# An antibody Fv against the MraZ surface

The surface covered by this antibody Fv spans two helical patches, several strand residues and the nearby loops of MraZ, a transcriptional regulator from the Parcubacteria group. It is rich in charged side chains, with a few leucines among them. All structures and mutation effects described here came from computation, not from experiment.

Target sequence, possibly one domain of the protein: MFIGEYQHNIDPKKRLALPSKFRKELGRRVVVTRGKDRCLQLFPHKTWLSISEEVKKLGHVESDQRYARFTFSGASEIEIDSIGRILIPEFLREFADLKNPIIITGVHDRVEIWNALSWSSYRKRLESEYA

Starting design: VH: EVQLQQSGPELVQPGASVKISCKTSGYDFTKYYMHWVKQSHGKSLEWIGGIRPYDDDISYKQSFKDKATLTVDKSSSTAYMELNSLTSEDSAVYYCATGLLTYWGQGTLVTVSA VL: DILLTQSPAILSVSPGERVSFSCRASQSIIYLLHWFQQRINGSPRLLIEYVDILRSGIPSRFSGSGSGTDFTLTINSVESEDIADYYCQQDGEWPVTFGSGTKLEIK

Backbone model:
């Protein structure tokens, strides 16, 4: 289970260090793809395999097909390096407008990667809804 | 289809060096580690190290730091491992593997003759 | 480094029998354990990833279980083609490590 919020930077070679608290559960292979609200979703590879099996069971319902296209067409399998960094493909960095600083947050069974300003705005809305 | 094709068997003298190649196709060579694994006759598998071609990020098992040198040639999608100062203890089959050890080469037998 | 201890070193069983292979990690690796088969003169072949996920093309008689530090590979009904060495492997931490292996023999 992933919990907590962390602030990190993308380095000049476009590598992003993942929080050490997330690394053990993430393993060595992860999948990054588009998320709602212009964030990125980062899944452990095992979790991604489960998601893939669930999607195979979906029928022809339009919302299921839109979910599959949005999530799978941009998904990239990424190997985490020896010191816990990932290389996010350029098109995904552009989708999420990733600029330093980067917010990395745990959302139970996945990690999300956000532009810090977008995250700040989203979080304020979310807190007002639940307050 | 992911394919890893290793260079052929080597028979070498003690003290010599050998360079094993692993030519790849069918995936993005630059984004994944190429791992190298040693298997002495009748023994278990031993991880030697890994190299990611994108940024030449290299990690070695401590016992192989002075024995093995990992390099890549991005233009030919080929990984190399050089073993130096060979002794009889280096006689083994050596594998390259990628995709977190999902795809394996056929192995390269290195025999260090007395 | 994470030590993987496999036991026993040799399993000798009759065709059709159920057999289990044990792998114990020196520290918790949660679910980051994989199983390999190696037939004589062959390259290692990934059978099961993440404890219990069979690779495509692997017969359903193979299964895996466990978590944390204790893991088991099971063959429900052993066939002659299953004669091989079996290795567990972890990728929870660098460096990657393998177990010592268990040899399966058919009586």
């Amino acid at each position: 289970m992933f919990i907590g919020e962390y602030q990190h930077n993308i380095d000049p070679k476009k590598r992003l260090a993942l929080p050490s608290k997330f690394r053990k559960e993430l393993g060595r292979r992860v999948v990054v793809t588009r998320g709602k609200d212009r964030c990125l979703q980062l899944f452990p590879h095992k979790t991604w395999l489960s998601i893939s099996e669930e999607v195979k069971k979906l029928g022809h319902v339009e919302s299921d097909q839109r979910y599959a296209r949005f999530t799978f067409s941009g998904a990239s399998e990424i190997e985490i390096d020896s010191i816990g960094r990932i290389l996010i493909p350029e098109f995904l960095r552009e989708f999420a407008d990733l600029k330093n600083p980067i917010i990395i947050t745990g959302v139970h069974d996945r990690v999300e990667i956000w532009n810090a300003l977008s995250w700040s705005s989203y979080r304020k809305r979310l807190e007002s809804e639940y307050a | 289809e992911v394919q890893l094709q290793q260079s052929g068997p080597e028979l070498v003298q003690p003290g010599a060096s050998v360079k094993i190649s692993c030519k790849t196709s069918g995936y993005d060579f630059t984004k994944y580690y190429m791992h190298w694994v040693k298997q002495s006759h009748g023994k278990s598998l031993e991880w030697i190290g890994g190299i990611r071609p994108y940024d030449d990020d290299i990690s070695y098992k401590q016992s192989f730091k002075d024995k093995a040198t990992l390099t890549v040639d991005k233009s030919s999608s080929t990984a190399y491992m050089e073993l130096n100062s060979l002794t009889s203890e280096d006689s083994a089959v050596y594998y390259c593997a990628t995709g977190l050890l999902t795809y394996w080469g056929q192995g390269t037998l290195v025999t260090v003759s007395a | 480094d994470i030590l993987l201890t496999q036991s026993p070193a040799i399993l000798s069983v009759s065709p059709g029998e159920r057999v289990s292979f044990s792998c114990r990690a020196s520290q918790s690796i949660i679910y980051l354990l994989h199983w390999f088969q190696q037939r004589i003169n062959g390259s290692p072949r990934l059978l099961i990833e993440y404890v219990d996920i069979l690779r495509s093309g692997i017969p359903s008689r193979f299964s895996g279980s466990g978590s944390g530090t204790d893991f088991t590979l099971t063959i429900n009904s052993v066939e002659s083609e299953d004669i091989a060495d079996y290795y567990c492997q972890q990728d929870g931490e660098w460096p990657v490590t393998f177990g010592s292996g268990t040899k399966l023999e058919i009586k």

Residues are numbered sequentially along each chain, without an antibody numbering scheme. At the start, the heavy chain faced target Glu77, Glu79, Asp81 and Leu87, while the light chain covered target Lys24, Glu25, His45, Lys46 and Leu49. Target Arg28 and Arg29 lay between the two patches. Each variant was made from the running best and compared with it.

## The heavy-chain loops and the acidic patch

Here is what heavy-chain R52A did to this binder: it lowered predicted affinity. Arg52, in CDR-H2, had formed a salt bridge with target Asp81 and rested against target Leu87. Alanine offers neither the charge nor the reach for those contacts, and the variant could not be placed on the target with confidence. The starting design remained the running best.

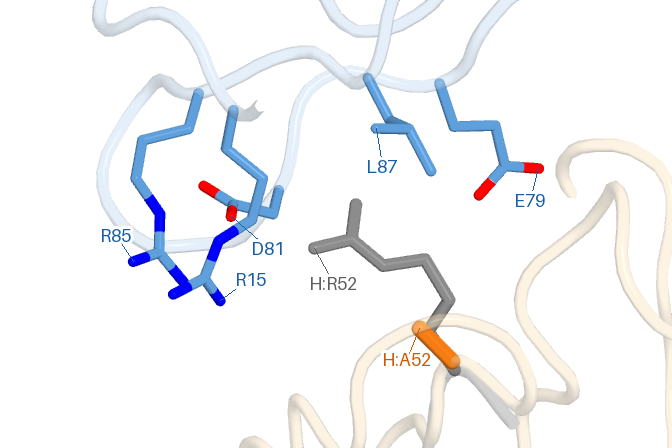
Heavy-chain R52A near target Arg15, Asp81 and Leu87, with the old side chain in gray, the new one in orange and target residues in blue. The close-ups each come from a single predicted structure, whose polar contacts are dashed; the text follows the consensus of the predictions, so the two can differ.

The outcome of heavy-chain G99D was a large loss of predicted binding. Gly99, in CDR-H3, had made a backbone hydrogen bond to target Arg29. With aspartate there, no reliable binding arrangement emerged. One plausible cause was the added negative charge close to target Glu77 and Glu79. The mutation was dropped.

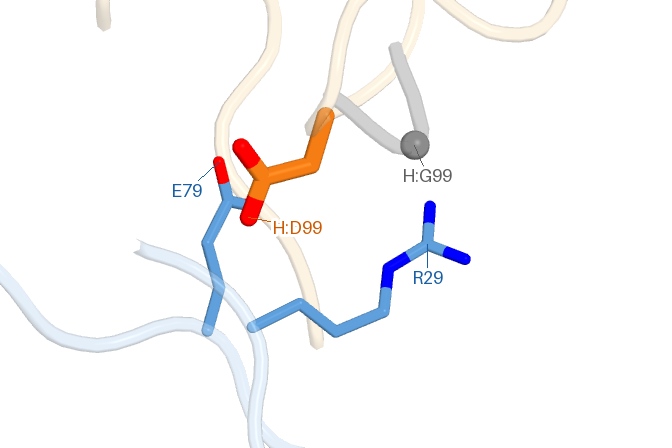
Heavy-chain G99D, laid onto the earlier design's pose, with target Arg29 and Glu79.

Swapped into the running best, heavy-chain G99R boosted predicted binding. Arg99 kept the backbone hydrogen bond to target Arg29 and added a salt bridge to target Glu77. Elsewhere, heavy-chain Lys31 gained a hydrogen bond to target Ser76, and light-chain framework Glu49 paired with target Arg29. In exchange, heavy-chain Arg52 and Tyr33 lost their contacts with target Asp81, and Tyr33 lost its backbone hydrogen bond to target Glu79. The contrast with aspartate suggested that charge mattered more than size at position 99. This variant became the running best.

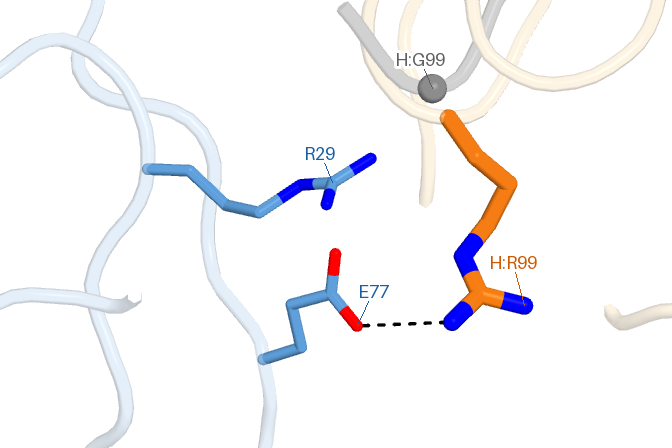
Heavy-chain G99R with target Arg29 and Glu77.

## The helical patch and the central strand

Light-chain Y50T lowered predicted affinity. Tyr50, in CDR-L2, had hydrogen-bonded to target His45 and lain against His45, Lys46 and Leu49 on the same helix. Threonine also carries a hydroxyl, but on a much shorter side chain, and it made no lasting contact. The binder shifted, regaining the salt bridge from heavy-chain Arg52 to target Asp81 but losing the bond from heavy-chain Lys31 to target Ser76. Tyrosine was retained.

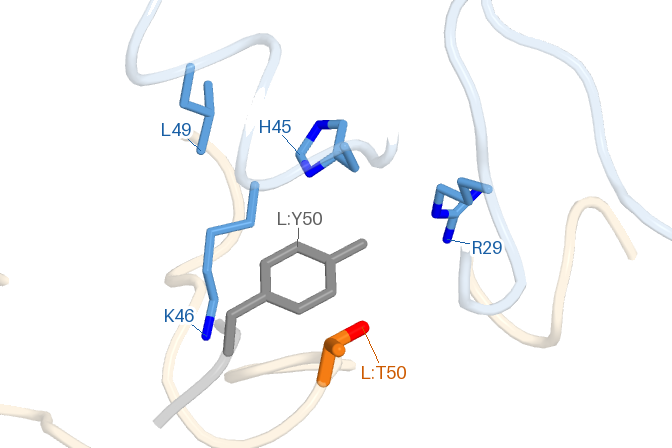
Light-chain Y50T with target His45, Lys46 and Leu49.

The outcome of heavy-chain L100W/light-chain I30D was a steep fall in predicted binding. Leu100, in CDR-H3, had touched target Arg28, Arg29 and Glu79, and tryptophan kept only the last two. Ile30, in CDR-L1, had leaned on target Lys24, whereas aspartate made no stable contact despite its complementary charge. The hydrogen bond from heavy-chain His35 to target Glu79 also disappeared. Crowding at the center and lost packing at the edge could both have contributed, and neither mutation was kept.

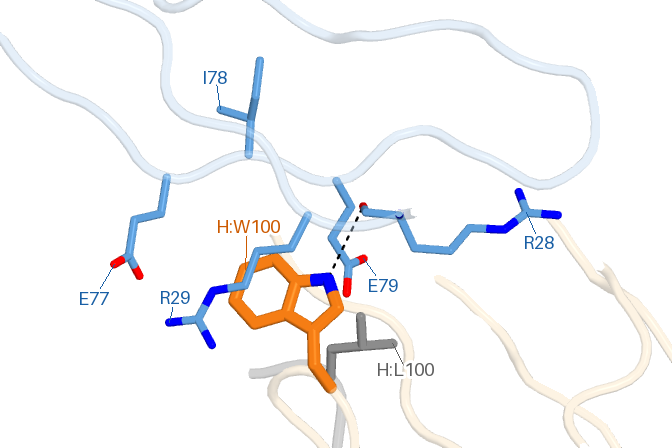
Heavy-chain L100W with target Arg28, Arg29, Glu77 and Glu79.

Introduced into the running best, light-chain Y50V severely impaired predicted binding. The contacts of Tyr50 with target His45, Lys46 and Leu49 gave way to a complex that could not be modelled with confidence. Both valine and threonine are short and branched, so the helix appeared to need the reach and broad face of the tyrosine ring. The variant was set aside.

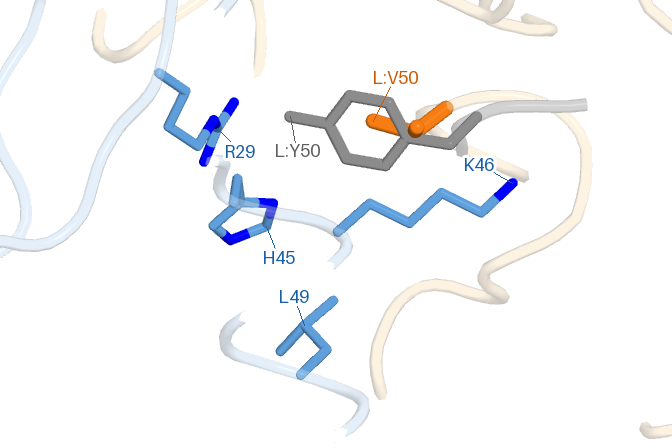
Light-chain Y50V with target His45, Lys46 and Leu49.

Here is what heavy-chain Y33W/R52V did: it reduced predicted affinity. In CDR-H1, Trp33 kept the tyrosine's packing against target Glu79 and extended it to target Asp81. Val52, however, no longer reached target Leu87, and the contacts of heavy-chain Lys31 with target Ser76 and heavy-chain Tyr32 with target Glu77 were lost. The result agreed with R52A in suggesting a need for a long side chain at position 52, although the tryptophan's share was unknown. The pair was not carried forward.

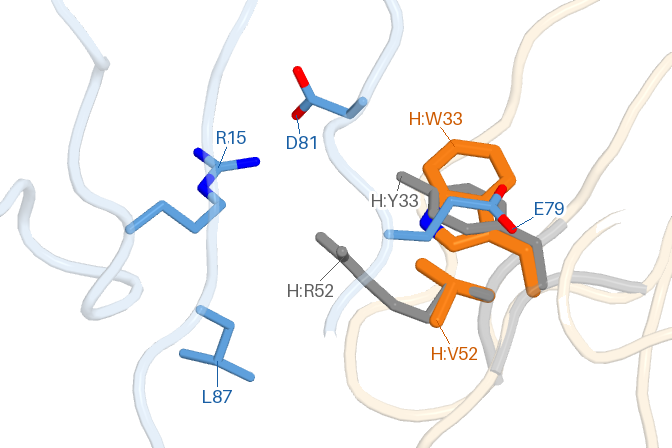
Heavy-chain Y33W/R52V with target Glu79, Asp81 and Leu87.

## The interface margins and the light-chain loops

The outcome of heavy-chain I58T/light-chain V96T was a gain in predicted binding. Position 58, in CDR-H2, had no persistent target contact with either residue. Position 96, in CDR-L3, only grazed target Arg28 before and after, and light-chain Trp94 lost its packing against that arginine. Both mutations replaced a hydrophobic branched side chain with a polar one, but the contacts did not explain the gain or show which was responsible. Both entered the running best.

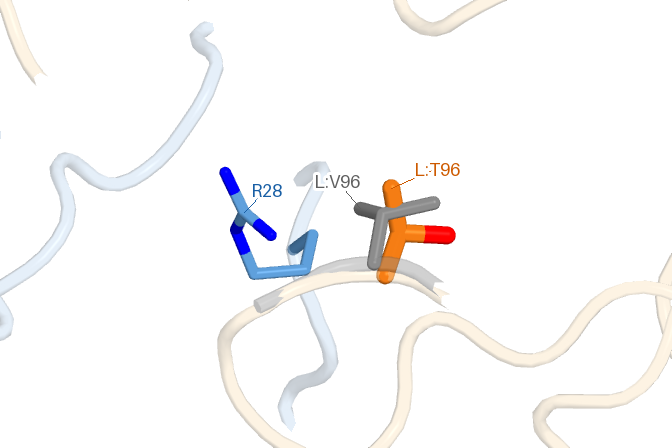
Light-chain V96T with target Arg28.

Swapped into this updated running best, light-chain Y50V again caused a large drop in predicted binding. Tyr50 had still been holding target His45, Lys46 and Leu49, and the valine variant again had no dependable placement. The two new threonines evidently did not compensate for the missing ring, and Tyr50 stayed.

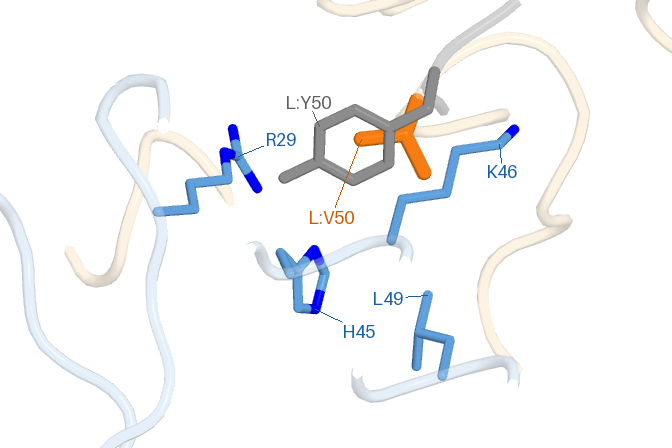
Light-chain Y50V with target Arg29, His45, Lys46 and Leu49.

Light-chain Y31I sharply lowered predicted affinity. Tyr31, in CDR-L1, had bridged the two helical patches by hydrogen-bonding to the backbone of target Glu25 and packing against target Lys46. Isoleucine preserved the packing but has no side-chain group for the hydrogen bond, whose loss was the likely cost. New contacts, including a salt bridge from light-chain Asp52 to target Lys46, did not make up for it. The mutation was discarded.

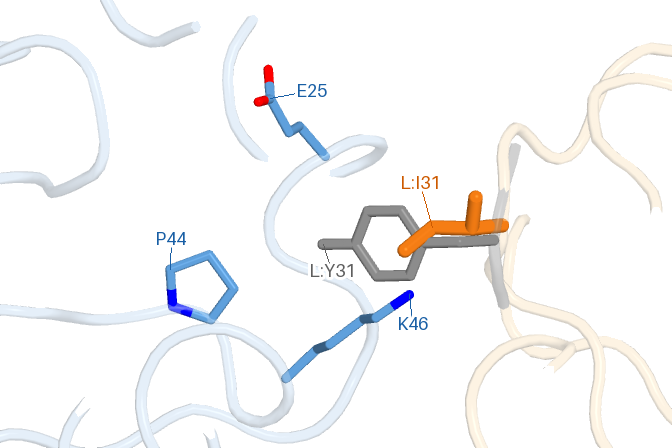
Light-chain Y31I with target Glu25, Pro44 and Lys46.

The outcome of light-chain I29W was a major loss of predicted binding. Ile29 had made no regular contact with the target, yet the tryptophan variant could not be positioned reliably. This CDR-L1 position commonly points inward and supports the loop, so a bulky ring may have disturbed the neighboring light-chain Ile30 and Tyr31. Isoleucine was kept.

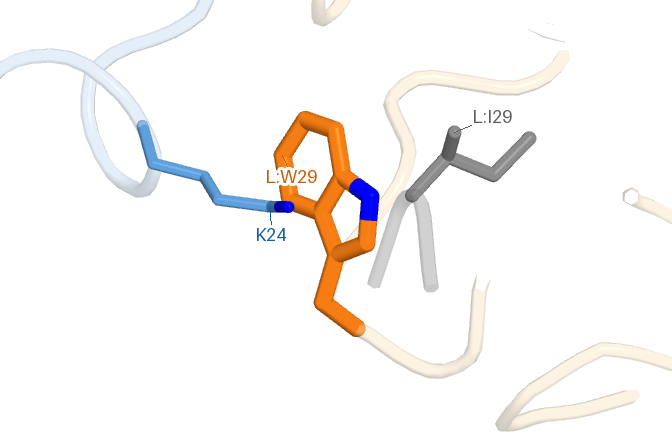
Light-chain I29W, laid onto the earlier design's pose, with target Lys24.

Placed in the running best, light-chain S28Q did not appreciably alter predicted binding. Ser28 had made a backbone hydrogen bond to target Lys24, while glutamine had no consistent contact, and light-chain Tyr31 picked up packing against target Glu25. The serine's bond at the rim of CDR-L1 therefore seemed dispensable. The running best was unchanged.

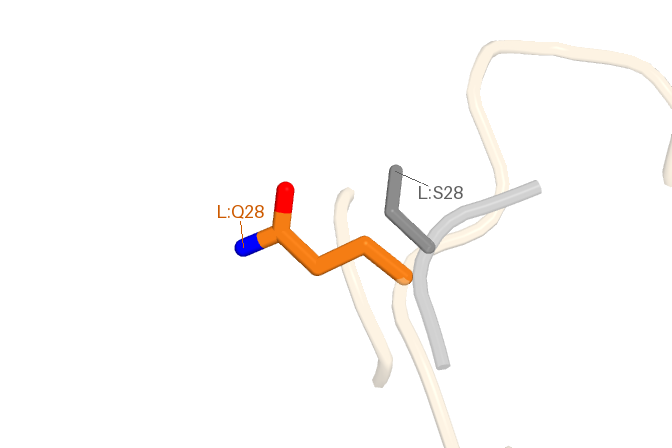
Light-chain S28Q, with no target residue close enough to be drawn.

## Around target Glu79 and Asp81

Here is what heavy-chain Y32T/Y33R did: it weakened predicted affinity. Tyr32 had only brushed target Glu77, and threonine lost that contact. Tyr33 had covered target Glu79 and Asp81, whereas arginine contacted only Glu79, adding a salt bridge. Heavy-chain Arg52 traded its packing on target Leu87 for a salt bridge with target Asp81, and came close to the like charges of target Arg15 and Arg85. Heavy-chain Lys31 also lost its bond to target Ser76. These costs may have outweighed the new salt bridges, and both tyrosines were retained.

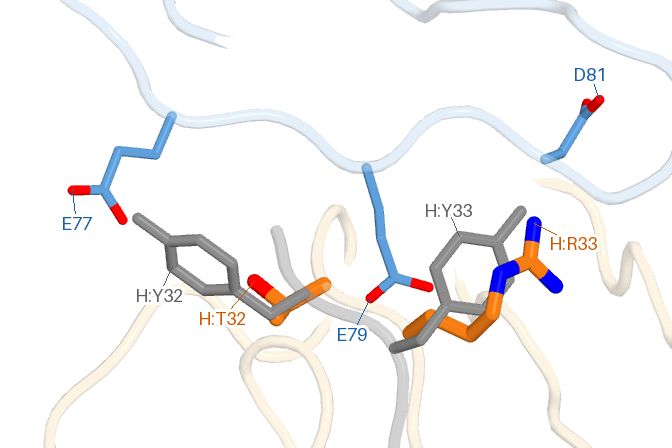
Heavy-chain Y32T/Y33R with target Glu77, Glu79 and Asp81.

The outcome of heavy-chain L100G was stronger predicted binding. Leucine's packing against target Arg28, Arg29 and Glu79 was replaced by a backbone hydrogen bond from Gly100 to Glu79. Removing the side chain probably let CDR-H3 sit more comfortably against these charged residues. That reading also fitted the earlier result with tryptophan, though it had been paired with another mutation. The glycine variant became the running best.

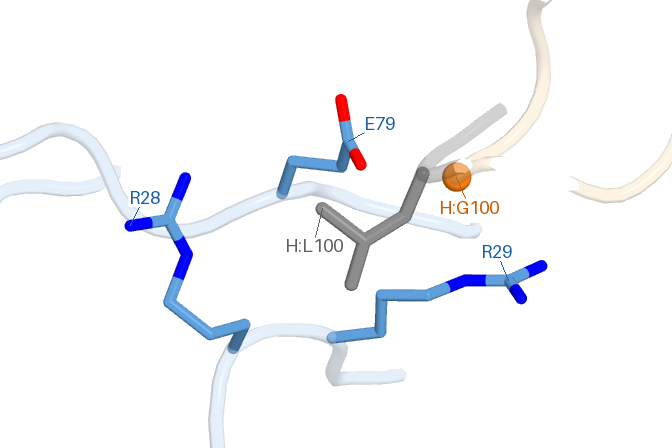
Heavy-chain L100G with target Arg28, Arg29 and Glu79.

Swapped into the running best, heavy-chain D57L/light-chain D91W impaired predicted binding. In CDR-H2, Leu57 packed against target Asp81, removing the like-charge pairing that Asp57 had with it. In CDR-L3, Trp91 touched target Arg28 just as Asp91 had, but without a complementary charge. Heavy-chain Arg99 also came near the like charge of target Arg29. Hydrophobic side chains may have suited these charged surroundings poorly, although the two effects could not be separated. Neither mutation was kept.

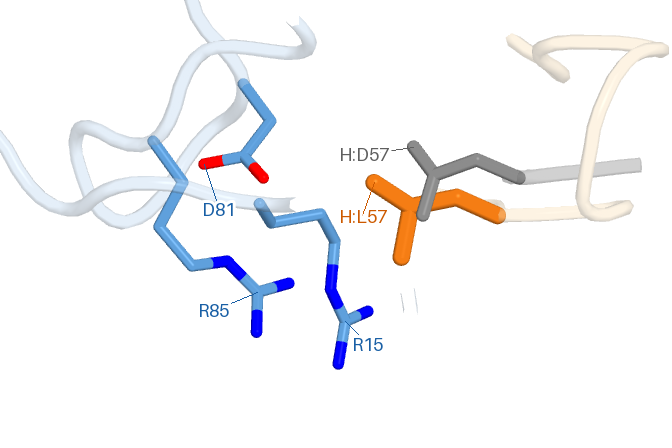
Heavy-chain D57L with target Arg15, Asp81 and Arg85.

## What the MraZ surface favored

The overall best design carried heavy-chain I58T/G99R/L100G and light-chain V96T. Its interface was modelled with confidence, and its predicted binding was far better than that of the starting design.

Final design: VH: EVQLQQSGPELVQPGASVKISCKTSGYDFTKYYMHWVKQSHGKSLEWIGGIRPYDDDTSYKQSFKDKATLTVDKSSSTAYMELNSLTSEDSAVYYCATRGLTYWGQGTLVTVSA VL: DILLTQSPAILSVSPGERVSFSCRASQSIIYLLHWFQQRINGSPRLLIEYVDILRSGIPSRFSGSGSGTDFTLTINSVESEDIADYYCQQDGEWPTTFGSGTKLEIK

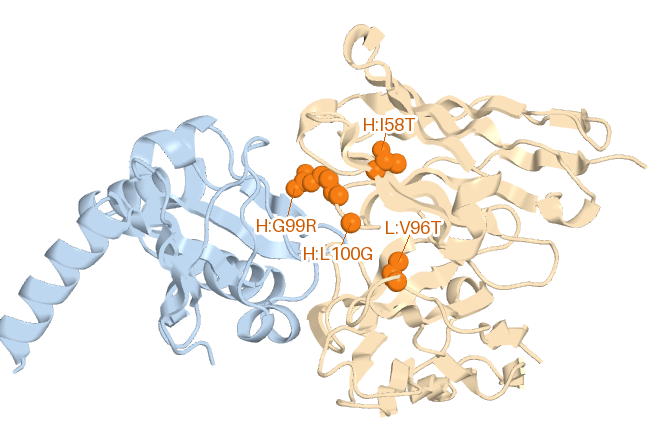
The final complex, with the target in pale blue, the binder in pale orange and side chains that differ from the start as orange spheres.

On the heavy chain, the predictions favored a positive side chain at position 99 to pair with target Glu77, and glycine at position 100 with its backbone bonded to target Glu79. They also favored keeping the long Arg52 side chain against target Leu87. Heavy-chain Lys31, Tyr32, Tyr33 and His35 completed the cover of the strand in the final model.

On the light chain, the predictions favored tyrosine at positions 50 and 31, each combining packing with a hydrogen bond, to target His45 and the backbone of target Glu25 respectively. Threonines at light-chain 96 and heavy-chain 58 were favored as a pair, for reasons that remained unclear.

The predictions argued against an acid at heavy-chain 99, short side chains at heavy-chain 52 or light-chain 50, isoleucine at light-chain 31 and a bulky ring at light-chain 29. Every variant that introduced a tryptophan also fared worse, though most carried a second mutation. Overall, the models favored matched charges and a compact CDR-H3 at the acidic strand, with the two tyrosines kept on the helices.